# Side-chain swaps in a minibinder for a pentatricopeptide repeat protein

The target is a pentatricopeptide repeat-containing protein from Forsythieae, or possibly one domain of it.

Target sequence: MTEKGIVPDIITNNSLIQGFCKKGKIPEGTCLLDQLLKEGLQPLTALYTVLIEKLCEAGNVGEAKAFWKDMVDRGVEPAVSAYDSMILGLSEQGNVAAGMQWLARKCCLRASSNYSRRLLRDSFDVYLMLIC

Starting binder, 63 residues: LEYFLNSDDPDIRMGAKLFLRLFKKFVKQQGGKVSPSKKYEMEHSFDFILYILFIEKEKEKEQ

Structure prediction before any mutation:
Amino acid sequence: MTEKGIVPDIITNNSLIQGFCKKGKIPEGTCLLDQLLKEGLQPLTALYTVLIEKLCEAGNVGEAKAFWKDMVDRGVEPAVSAYDSMILGLSEQGNVAAGMQWLARKCCLRASSNYSRRLLRDSFDVYLMLIC
Amino acid sequence: LEYFLNSDDPDIRMGAKLFLRLFKKFVKQQGGKVSPSKKYEMEHSFDFILYILFIEKEKEKEQ
């Protein structure tokens, strides 16, 4: 019973970080994330997803990209909804070309075969040239 | 594009929605001066992309 608090602490910390993010208190959420990392705990995909979502909603797409990179560097698989948040944030900034590039990445990752992935890549390359 | 907006697959539906949102934003940025042929080409190209994804998902169900 001595390790009873480890699981509630992990769940509690994720809930607190999500609560801070929903309230717009992103610095508080990132501070707690840093503390989780110092304790050797791996952040859940849901935590990255909420941070990315709220940063994109606030117009801070660059900071959201930084957290995206951190998530991938740690081997945490990005959620589909995180892709959607990035695309929506770029659209709200009016950066249609970047938004389409992220949509292409989402669609290519969803493809299960190298043939389908190549067809999607070629189709998006043509499409992005049209937007240029 | 309308076909995919009503797809039973949420990934296909969301992809179609995201494209539509980006495309409408692009048209607004051009002041509504996107030629009819360019508009058709852009919409048709993305329908092909969604069709490829739809075929892939149907193959996964059968396997």

The site is a mostly helical surface running from target Asp84 to Ile131, with hydrophobic, polar and charged side chains. The binder faces it with its second and third helices. All structures and binding effects here are computed, not measured.

Each design makes several swaps in the reference, which is the best binder so far and initially the starting sequence.

## Design 1: Leu22Phe/Phe23Val/Glu41Arg

Does the Leu22Phe/Phe23Val/Glu41Arg variant gain or lose affinity compared with the reference?

Prediction: It loses a great deal, and the reference stays.

Binder Leu22 sits among target Ile87, Ser91, Val96, Gly99 and Met100. Binder Phe23 grazes target Met100 and Tyr127, and binder Glu41 rests on target Leu130. The variant has no reliable placement, so its contacts are unknown. A rigid ring may fit poorly in Leu22's hollow.

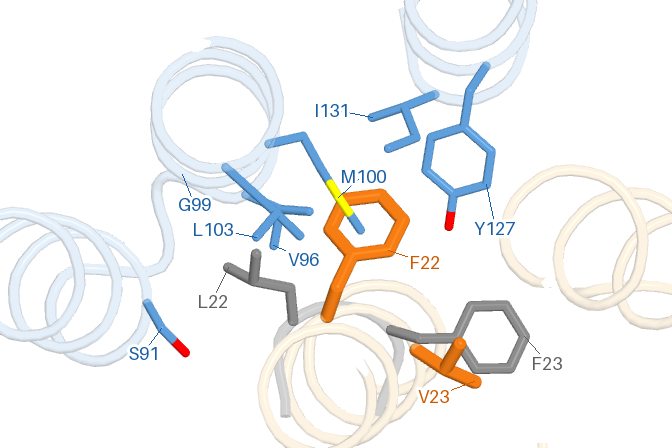
Leu22Phe/Phe23Val laid onto the reference pose near target Val96, Met100 and Tyr127, with old side chains gray, new ones orange and target residues blue. These views use one predicted model apiece and draw its polar contacts as dashes; some don't hold up in repeat predictions, and the text doesn't count them.

## Design 2: Phe23Pro/Glu60Tyr

Does the binder bind better with Phe23Pro/Glu60Tyr?

Prediction: No, far worse, so neither swap is kept.

Binder Phe23 is peripheral, and binder Glu60 only brushes target Ser112, yet no trustworthy complex emerges. Proline lacks the backbone NH that a helix needs, so it may disrupt the second helix.

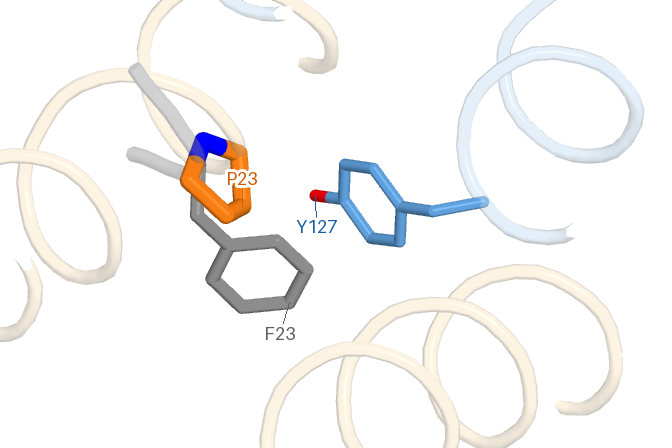
Phe23Pro with target Tyr127.

## Design 3: Ile52Val/Glu60Arg

What is the expected binding outcome of Ile52Val/Glu60Arg?

Prediction: Probably unchanged binding. The reference stands.

Binder Ile52 lies against target Leu119 and Leu120. The shorter valine keeps Leu120 and trades Leu119 for Ser116. Binder Arg60 donates a hydrogen bond to the backbone of target Arg110 but brings two positive charges together, effects that may cancel.

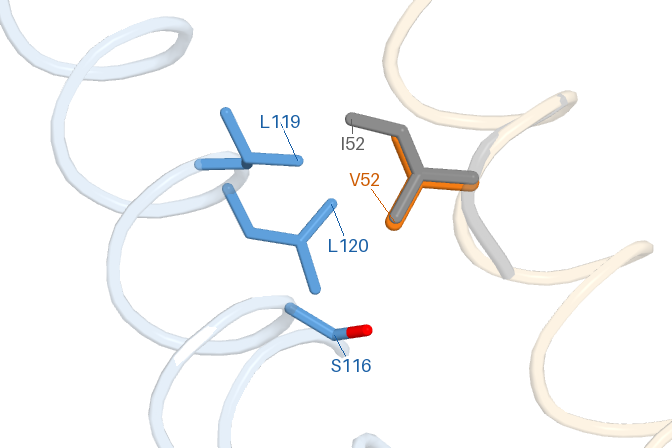
Ile52Val with target Ser116, Leu119 and Leu120.

## Design 4: Gly15Asn/Ser45Gln

Is affinity gained or lost with Gly15Asn/Ser45Gln?

Prediction: Much is gained, and this becomes the reference.

Binder Gly15 and Ser45 hardly reach the target. Asn15 now hydrogen-bonds to target Lys106, while Gln45 bonds to the backbone of target Ser123 and lies against Ser123, Val126 and Tyr127. Binder Ile49 loses target Leu120. Both amides plausibly help by reaching unused polar partners, though their shares cannot be separated.

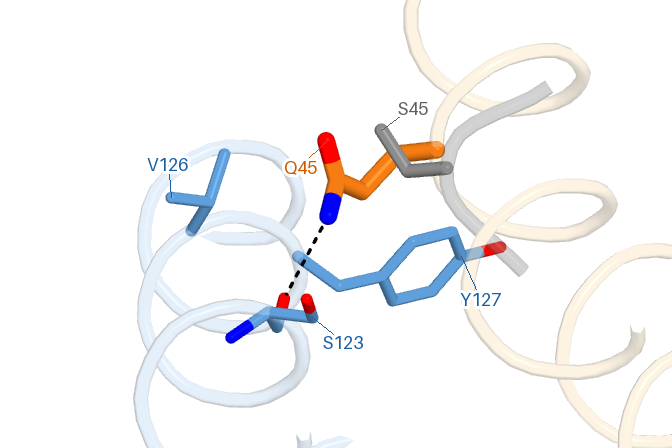
Ser45Gln with target Ser123, Val126 and Tyr127.

## Design 5: Phe23Lys/Ile52Asn

Does Phe23Lys/Ile52Asn make the binder hold the target better?

Prediction: No, worse. Both swaps are dropped.

Binder position 23 skims target Tyr127 with either side chain. Binder Asn52 keeps target Leu119 but loses Leu120, and a polar amide is probably a poor partner for these leucines.

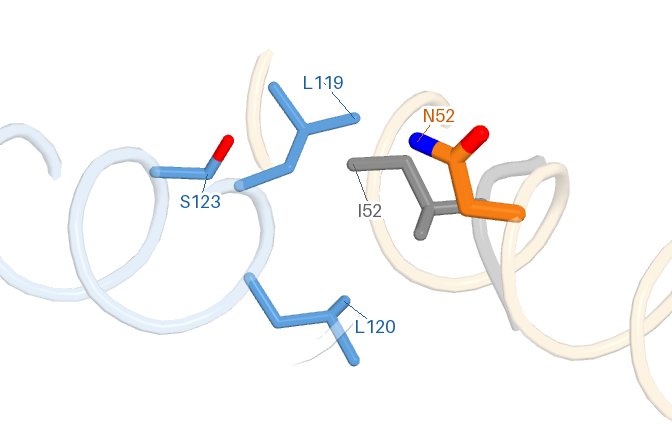
Ile52Asn with target Leu119, Leu120 and Ser123.

## Design 6: Phe26Tyr/Phe46Ala/Phe48Lys

What should happen to binding with Phe26Tyr/Phe46Ala/Phe48Lys?

Prediction: Probably a large improvement. All three swaps enter the reference.

Binder Tyr26 covers target Val96 and Ile131 as phenylalanine does. Before and after, binder positions 46 and 48 only graze target Tyr127 and Ser123, respectively. Binder Ile49 regains target Leu120, while binder Gln45 loses its bond to the Ser123 backbone. These contacts hardly explain the gain. Removing two underused rings may let the helices settle better.

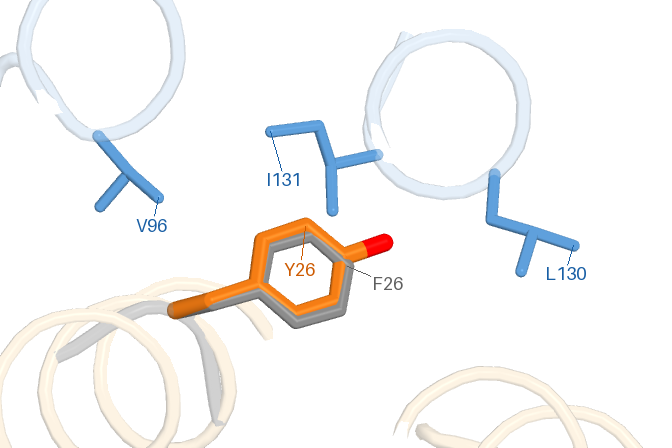
Phe26Tyr with target Val96, Leu130 and Ile131.

## Design 7: Phe19Val/Lys25Met

Does the Phe19Val/Lys25Met variant gain or lose affinity?

Prediction: Neither; affinity is roughly conserved, and the reference is retained.

Binder Phe19 spans target Met100, Leu103, Phe124 and Tyr127, whereas valine just reaches Leu103. Binder Met25 keeps lysine's contacts with target Gly94 and Val96. Binder Leu18 also loses target Leu103, and Ile49 loses Leu120. The contacts do not explain why so much packing seems dispensable.

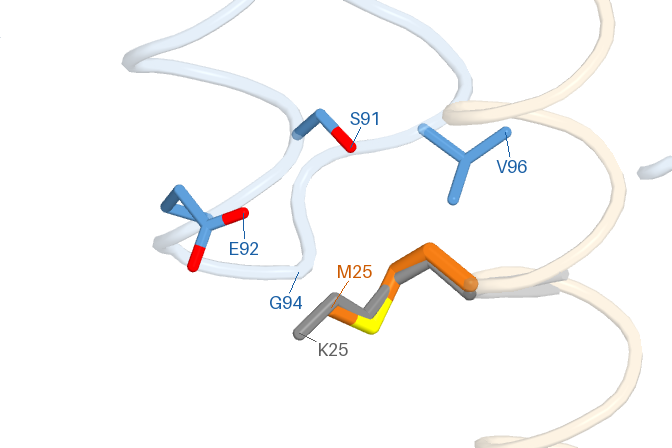
Lys25Met with target Ser91, Glu92, Gly94 and Val96.

## Design 8: Tyr26Phe/Ile52Leu/Glu56Phe

Is the target bound better with Tyr26Phe/Ile52Leu/Glu56Phe?

Prediction: No, worse, leaving the reference in place.

Binder positions 26 and 52 keep their partners. Binder Glu56 hydrogen-bonds to target Ser112 and Ser116, which phenylalanine cannot do; it leans on Ser116, Leu119 and Leu120 instead. Binder Glu60 picks up Ser112, but Gln45 loses Tyr127 and its bond to the Ser123 side chain, and Ile49 loses Leu120. The lost hydrogen bonds are a plausible cost.

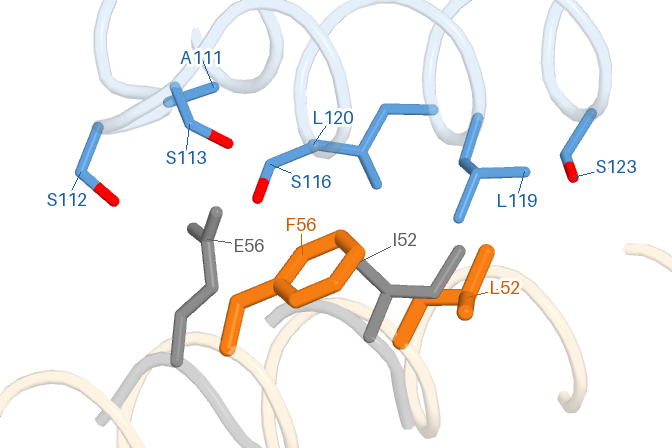
Glu56Phe/Ile52Leu with target Ser112, Ser116, Leu119 and Leu120.

## Design 9: Leu22Lys/Glu41Arg/Ile49Tyr

What binding outcome is expected from Leu22Lys/Glu41Arg/Ile49Tyr?

Prediction: Probably much weaker binding. Nothing carries forward.

The variant cannot be placed with confidence. Lysine would put a charge in binder Leu22's largely nonpolar hollow, and tyrosine may crowd the spot where binder Ile49 meets target Leu120, Ser123 and Phe124. Glu41Arg, beside target Leu130, also appears in design 1 and may contribute to both losses.

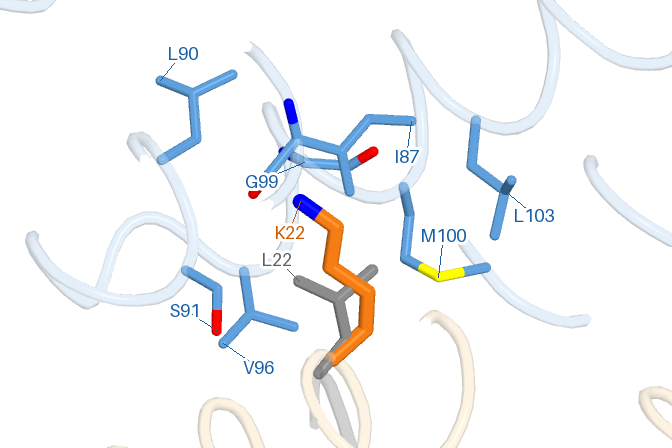
Leu22Lys laid onto the reference pose, with target Ile87, Ser91, Val96 and Met100.

## Design 10: Leu18Ile/Ile49Phe

Does affinity rise or fall with Leu18Ile/Ile49Phe?

Prediction: It falls sharply, and the reference holds.

Binder Leu18 nestles against target Ile87, Leu88 and Leu103. Isoleucine, which branches nearer the backbone, keeps only Leu103 and adds Asp84. Binder Phe49 retains target Leu120 and Phe124 but exchanges Ser123 for Cys107, while Gln45 loses Tyr127 and its Ser123 bond. Both swaps stay hydrophobic, which suggests that shape matters.

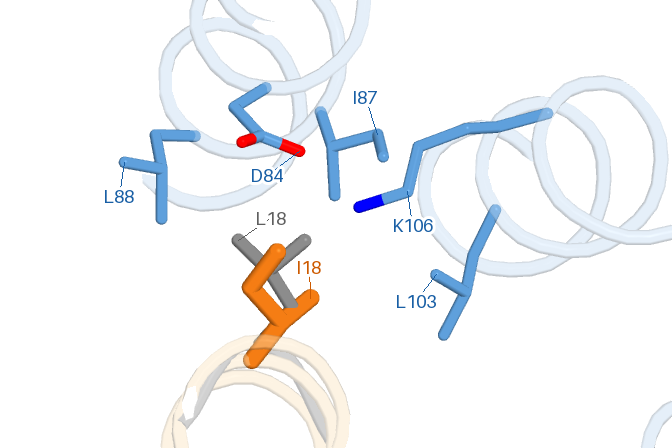
Leu18Ile with target Asp84, Ile87, Leu88 and Leu103.

## Design 11: Phe19Tyr/Leu22Ile/Phe23Ala

Does the binder bind better with Phe19Tyr/Leu22Ile/Phe23Ala?

Prediction: No, worse, so the swaps are set aside.

Binder Tyr19 preserves phenylalanine's contacts, and position 23 stays marginal. Binder Ile22 loses target Ile87 and Ser91, so it may fill the hollow less completely than leucine. A salt bridge forms between binder Arg21 and target Glu92, apparently without making up the difference.

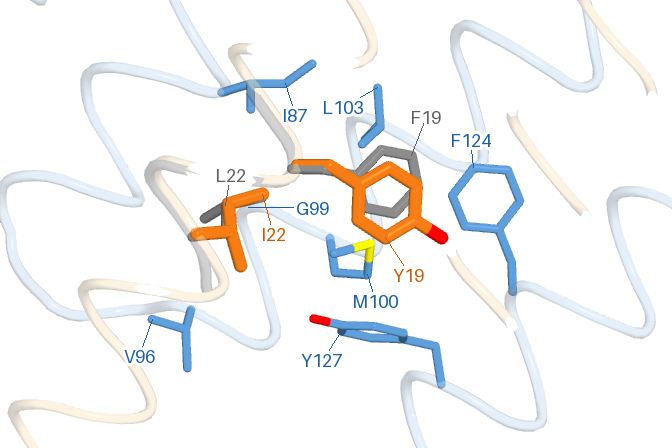
Leu22Ile/Phe19Tyr with target Ile87, Val96, Met100 and Tyr127.

## Design 12: Asp11Lys/Gln29Trp

What is the likely effect of Asp11Lys/Gln29Trp on binding?

Prediction: Probably diminished binding. The reference is unchanged.

Binder Asp11 forms a salt bridge with target Arg110, and lysine replaces it with like charges. Binder Gln29 hydrogen-bonds to the backbone of target Gly94, which tryptophan merely brushes. Either loss could outweigh the changes elsewhere, where binder Lys25 gains target Ser91 and binder Lys57 moves clear of Arg110.

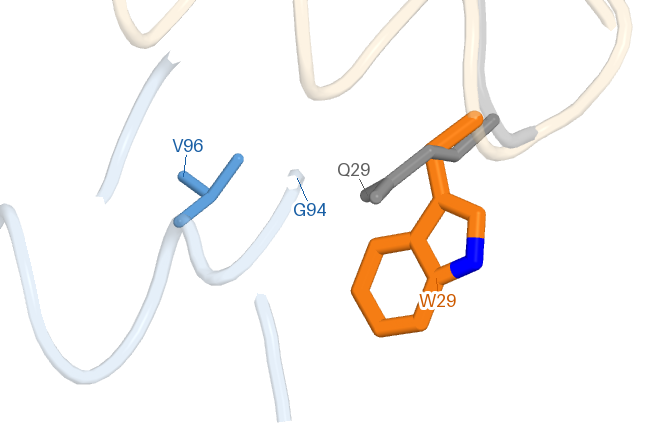
Gln29Trp with target Gly94 and Val96.

## Design 13: Glu41His/Gln45Ser/Ala46Phe

Does the Glu41His/Gln45Ser/Ala46Phe variant gain or lose affinity?

Prediction: It loses heavily and is not adopted.

Binder His41 lets go of target Leu130, and binder Ser45 keeps only Tyr127, giving up Ser123 and Val126. Binder Phe46 reaches target Leu103 and Tyr127, but binder Phe19 loses Leu103 and Phe124, so the rings may compete for space. Two swaps undo parts of designs 4 and 6, consistent with those positions mattering.

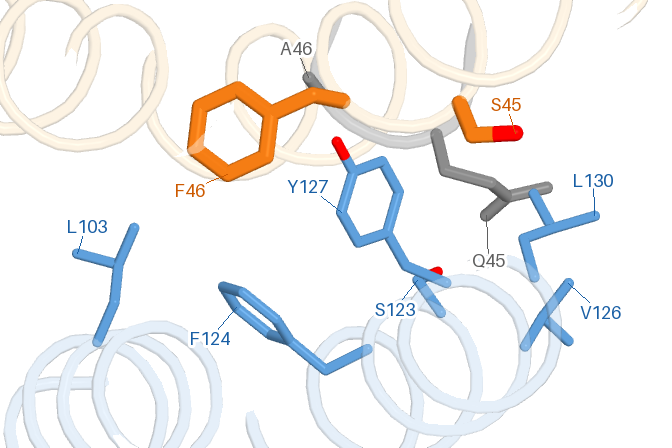
Gln45Ser/Ala46Phe with target Leu103, Ser123, Val126 and Tyr127.

## Design 14: Met14Asn/Leu18Ile/Leu22Trp

Is binding better with Met14Asn/Leu18Ile/Leu22Trp?

Prediction: No, far worse. The reference remains.

Binder Asn14 nearly loses methionine's contact with target Asp84, and binder Ile18 retains only target Ile87. Binder Trp22 reaches target Leu103 and hydrogen-bonds to Ser91, but its bulk may displace its neighbors: binder Phe19 loses Met100, and Lys25 loses Gly94 and Val96. The loss comes despite new salt bridges from binder Asp11 to target Lys106 and binder Arg21 to target Glu92.

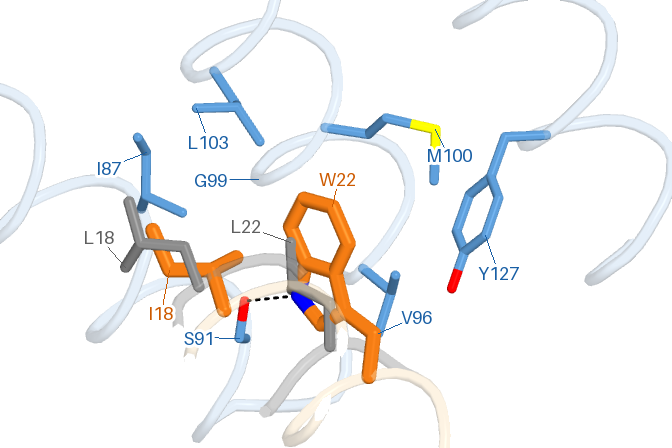
Leu22Trp/Leu18Ile with target Ile87, Ser91, Met100 and Leu103.

## Design 15: Met14Ser/Glu41Asp/Lys48Met

What is the expected binding outcome of Met14Ser/Glu41Asp/Lys48Met?

Prediction: Probably weaker binding, so none is kept.

Binder Ser14 replaces packing against target Asp84 with a hydrogen bond, probably worth little if water competes for it. Binder Asp41 still meets target Leu130, and Met48 has no stable target partner. Binder Gln45 shifts its bond from the side chain of target Ser123 to the backbone, and Ile49 loses Leu120. No single cause stands out.

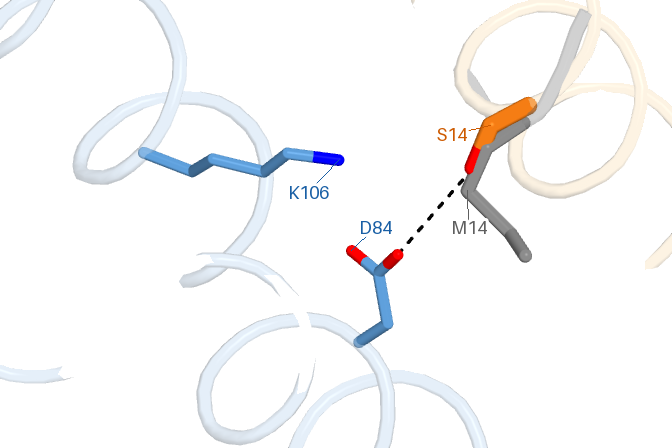
Met14Ser with target Asp84 and Lys106.

## Design 16: Leu18Asp/Ile52Phe

Is affinity gained or lost with Leu18Asp/Ile52Phe?

Prediction: A great deal is lost, and the reference stays.

No dependable binding geometry emerges. Aspartate at binder position 18 would press a charge against target Ile87, Leu88 and Leu103, close to the like-charged Asp84. Binder Phe52 may also be too bulky beside target Leu119 and Leu120.

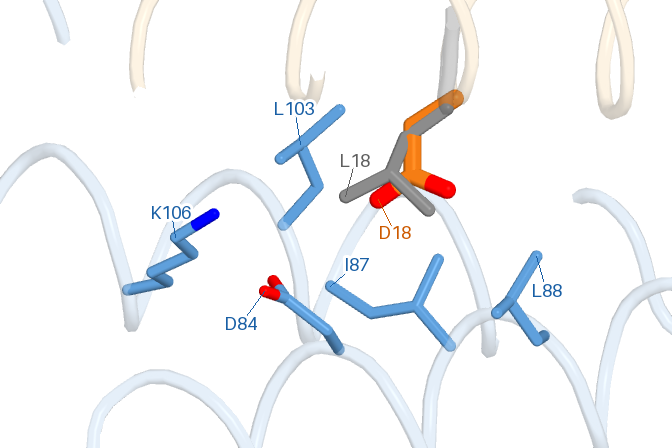
Leu18Asp laid onto the reference pose, with target Asp84, Ile87, Leu88 and Leu103.

## The final binder

The best overall is design 6, carrying Gly15Asn/Phe26Tyr/Ser45Gln/Phe46Ala/Phe48Lys. It is predicted to bind far better than the starting binder, with a confidently modelled interface.

Final sequence: LEYFLNSDDPDIRMNAKLFLRLFKKYVKQQGGKVSPSKKYEMEHQADKILYILFIEKEKEKEQ

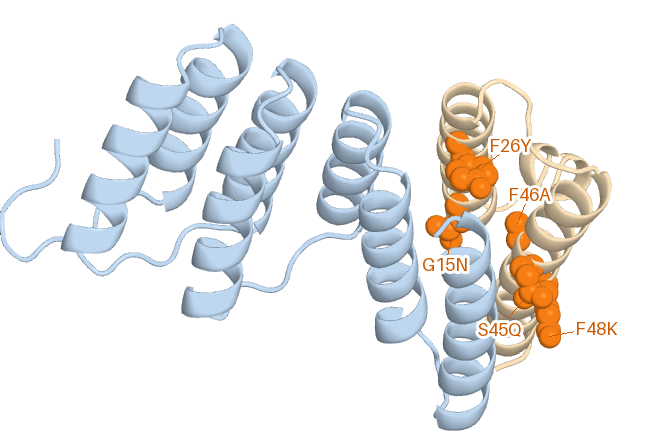
The final complex, with the target pale blue, the binder pale orange and side chains that differ from the start as orange spheres.

## What this target wants from a binder

Every swap comes with others, so preferences at single positions are inferences.

The predictions favor a closely fitted aliphatic core. Binder Leu18 and Leu22 cover the target patch around Ile87, Leu88, Val96, Met100 and Leu103, while binder Ile49 and Ile52 cover Leu119, Leu120 and Phe124. Valine appears tolerable at binder position 52, and the ring at 19 seems less essential than its contacts suggest. Binder Lys38, Met42 and Leu53 also make contact but are untested.

Around that core, the predictions favor polar groups that reach a partner: binder Asp11 to target Arg110, Asn15 to Lys106, Gln29 to the Gly94 backbone, Gln45 to Ser123, and Glu56 to Ser112 and Ser116. They also favor binder Tyr26, Ala46 and Lys48 as a set.

They disfavor charge or altered branching at binder positions 18 and 22, rings at 22, 46, 49, 52 and 56, a positive charge at 11, and proline within the second helix. Every design replacing binder Met14, Phe23 or Glu41 also loses predicted affinity, so these residues are safest left in place.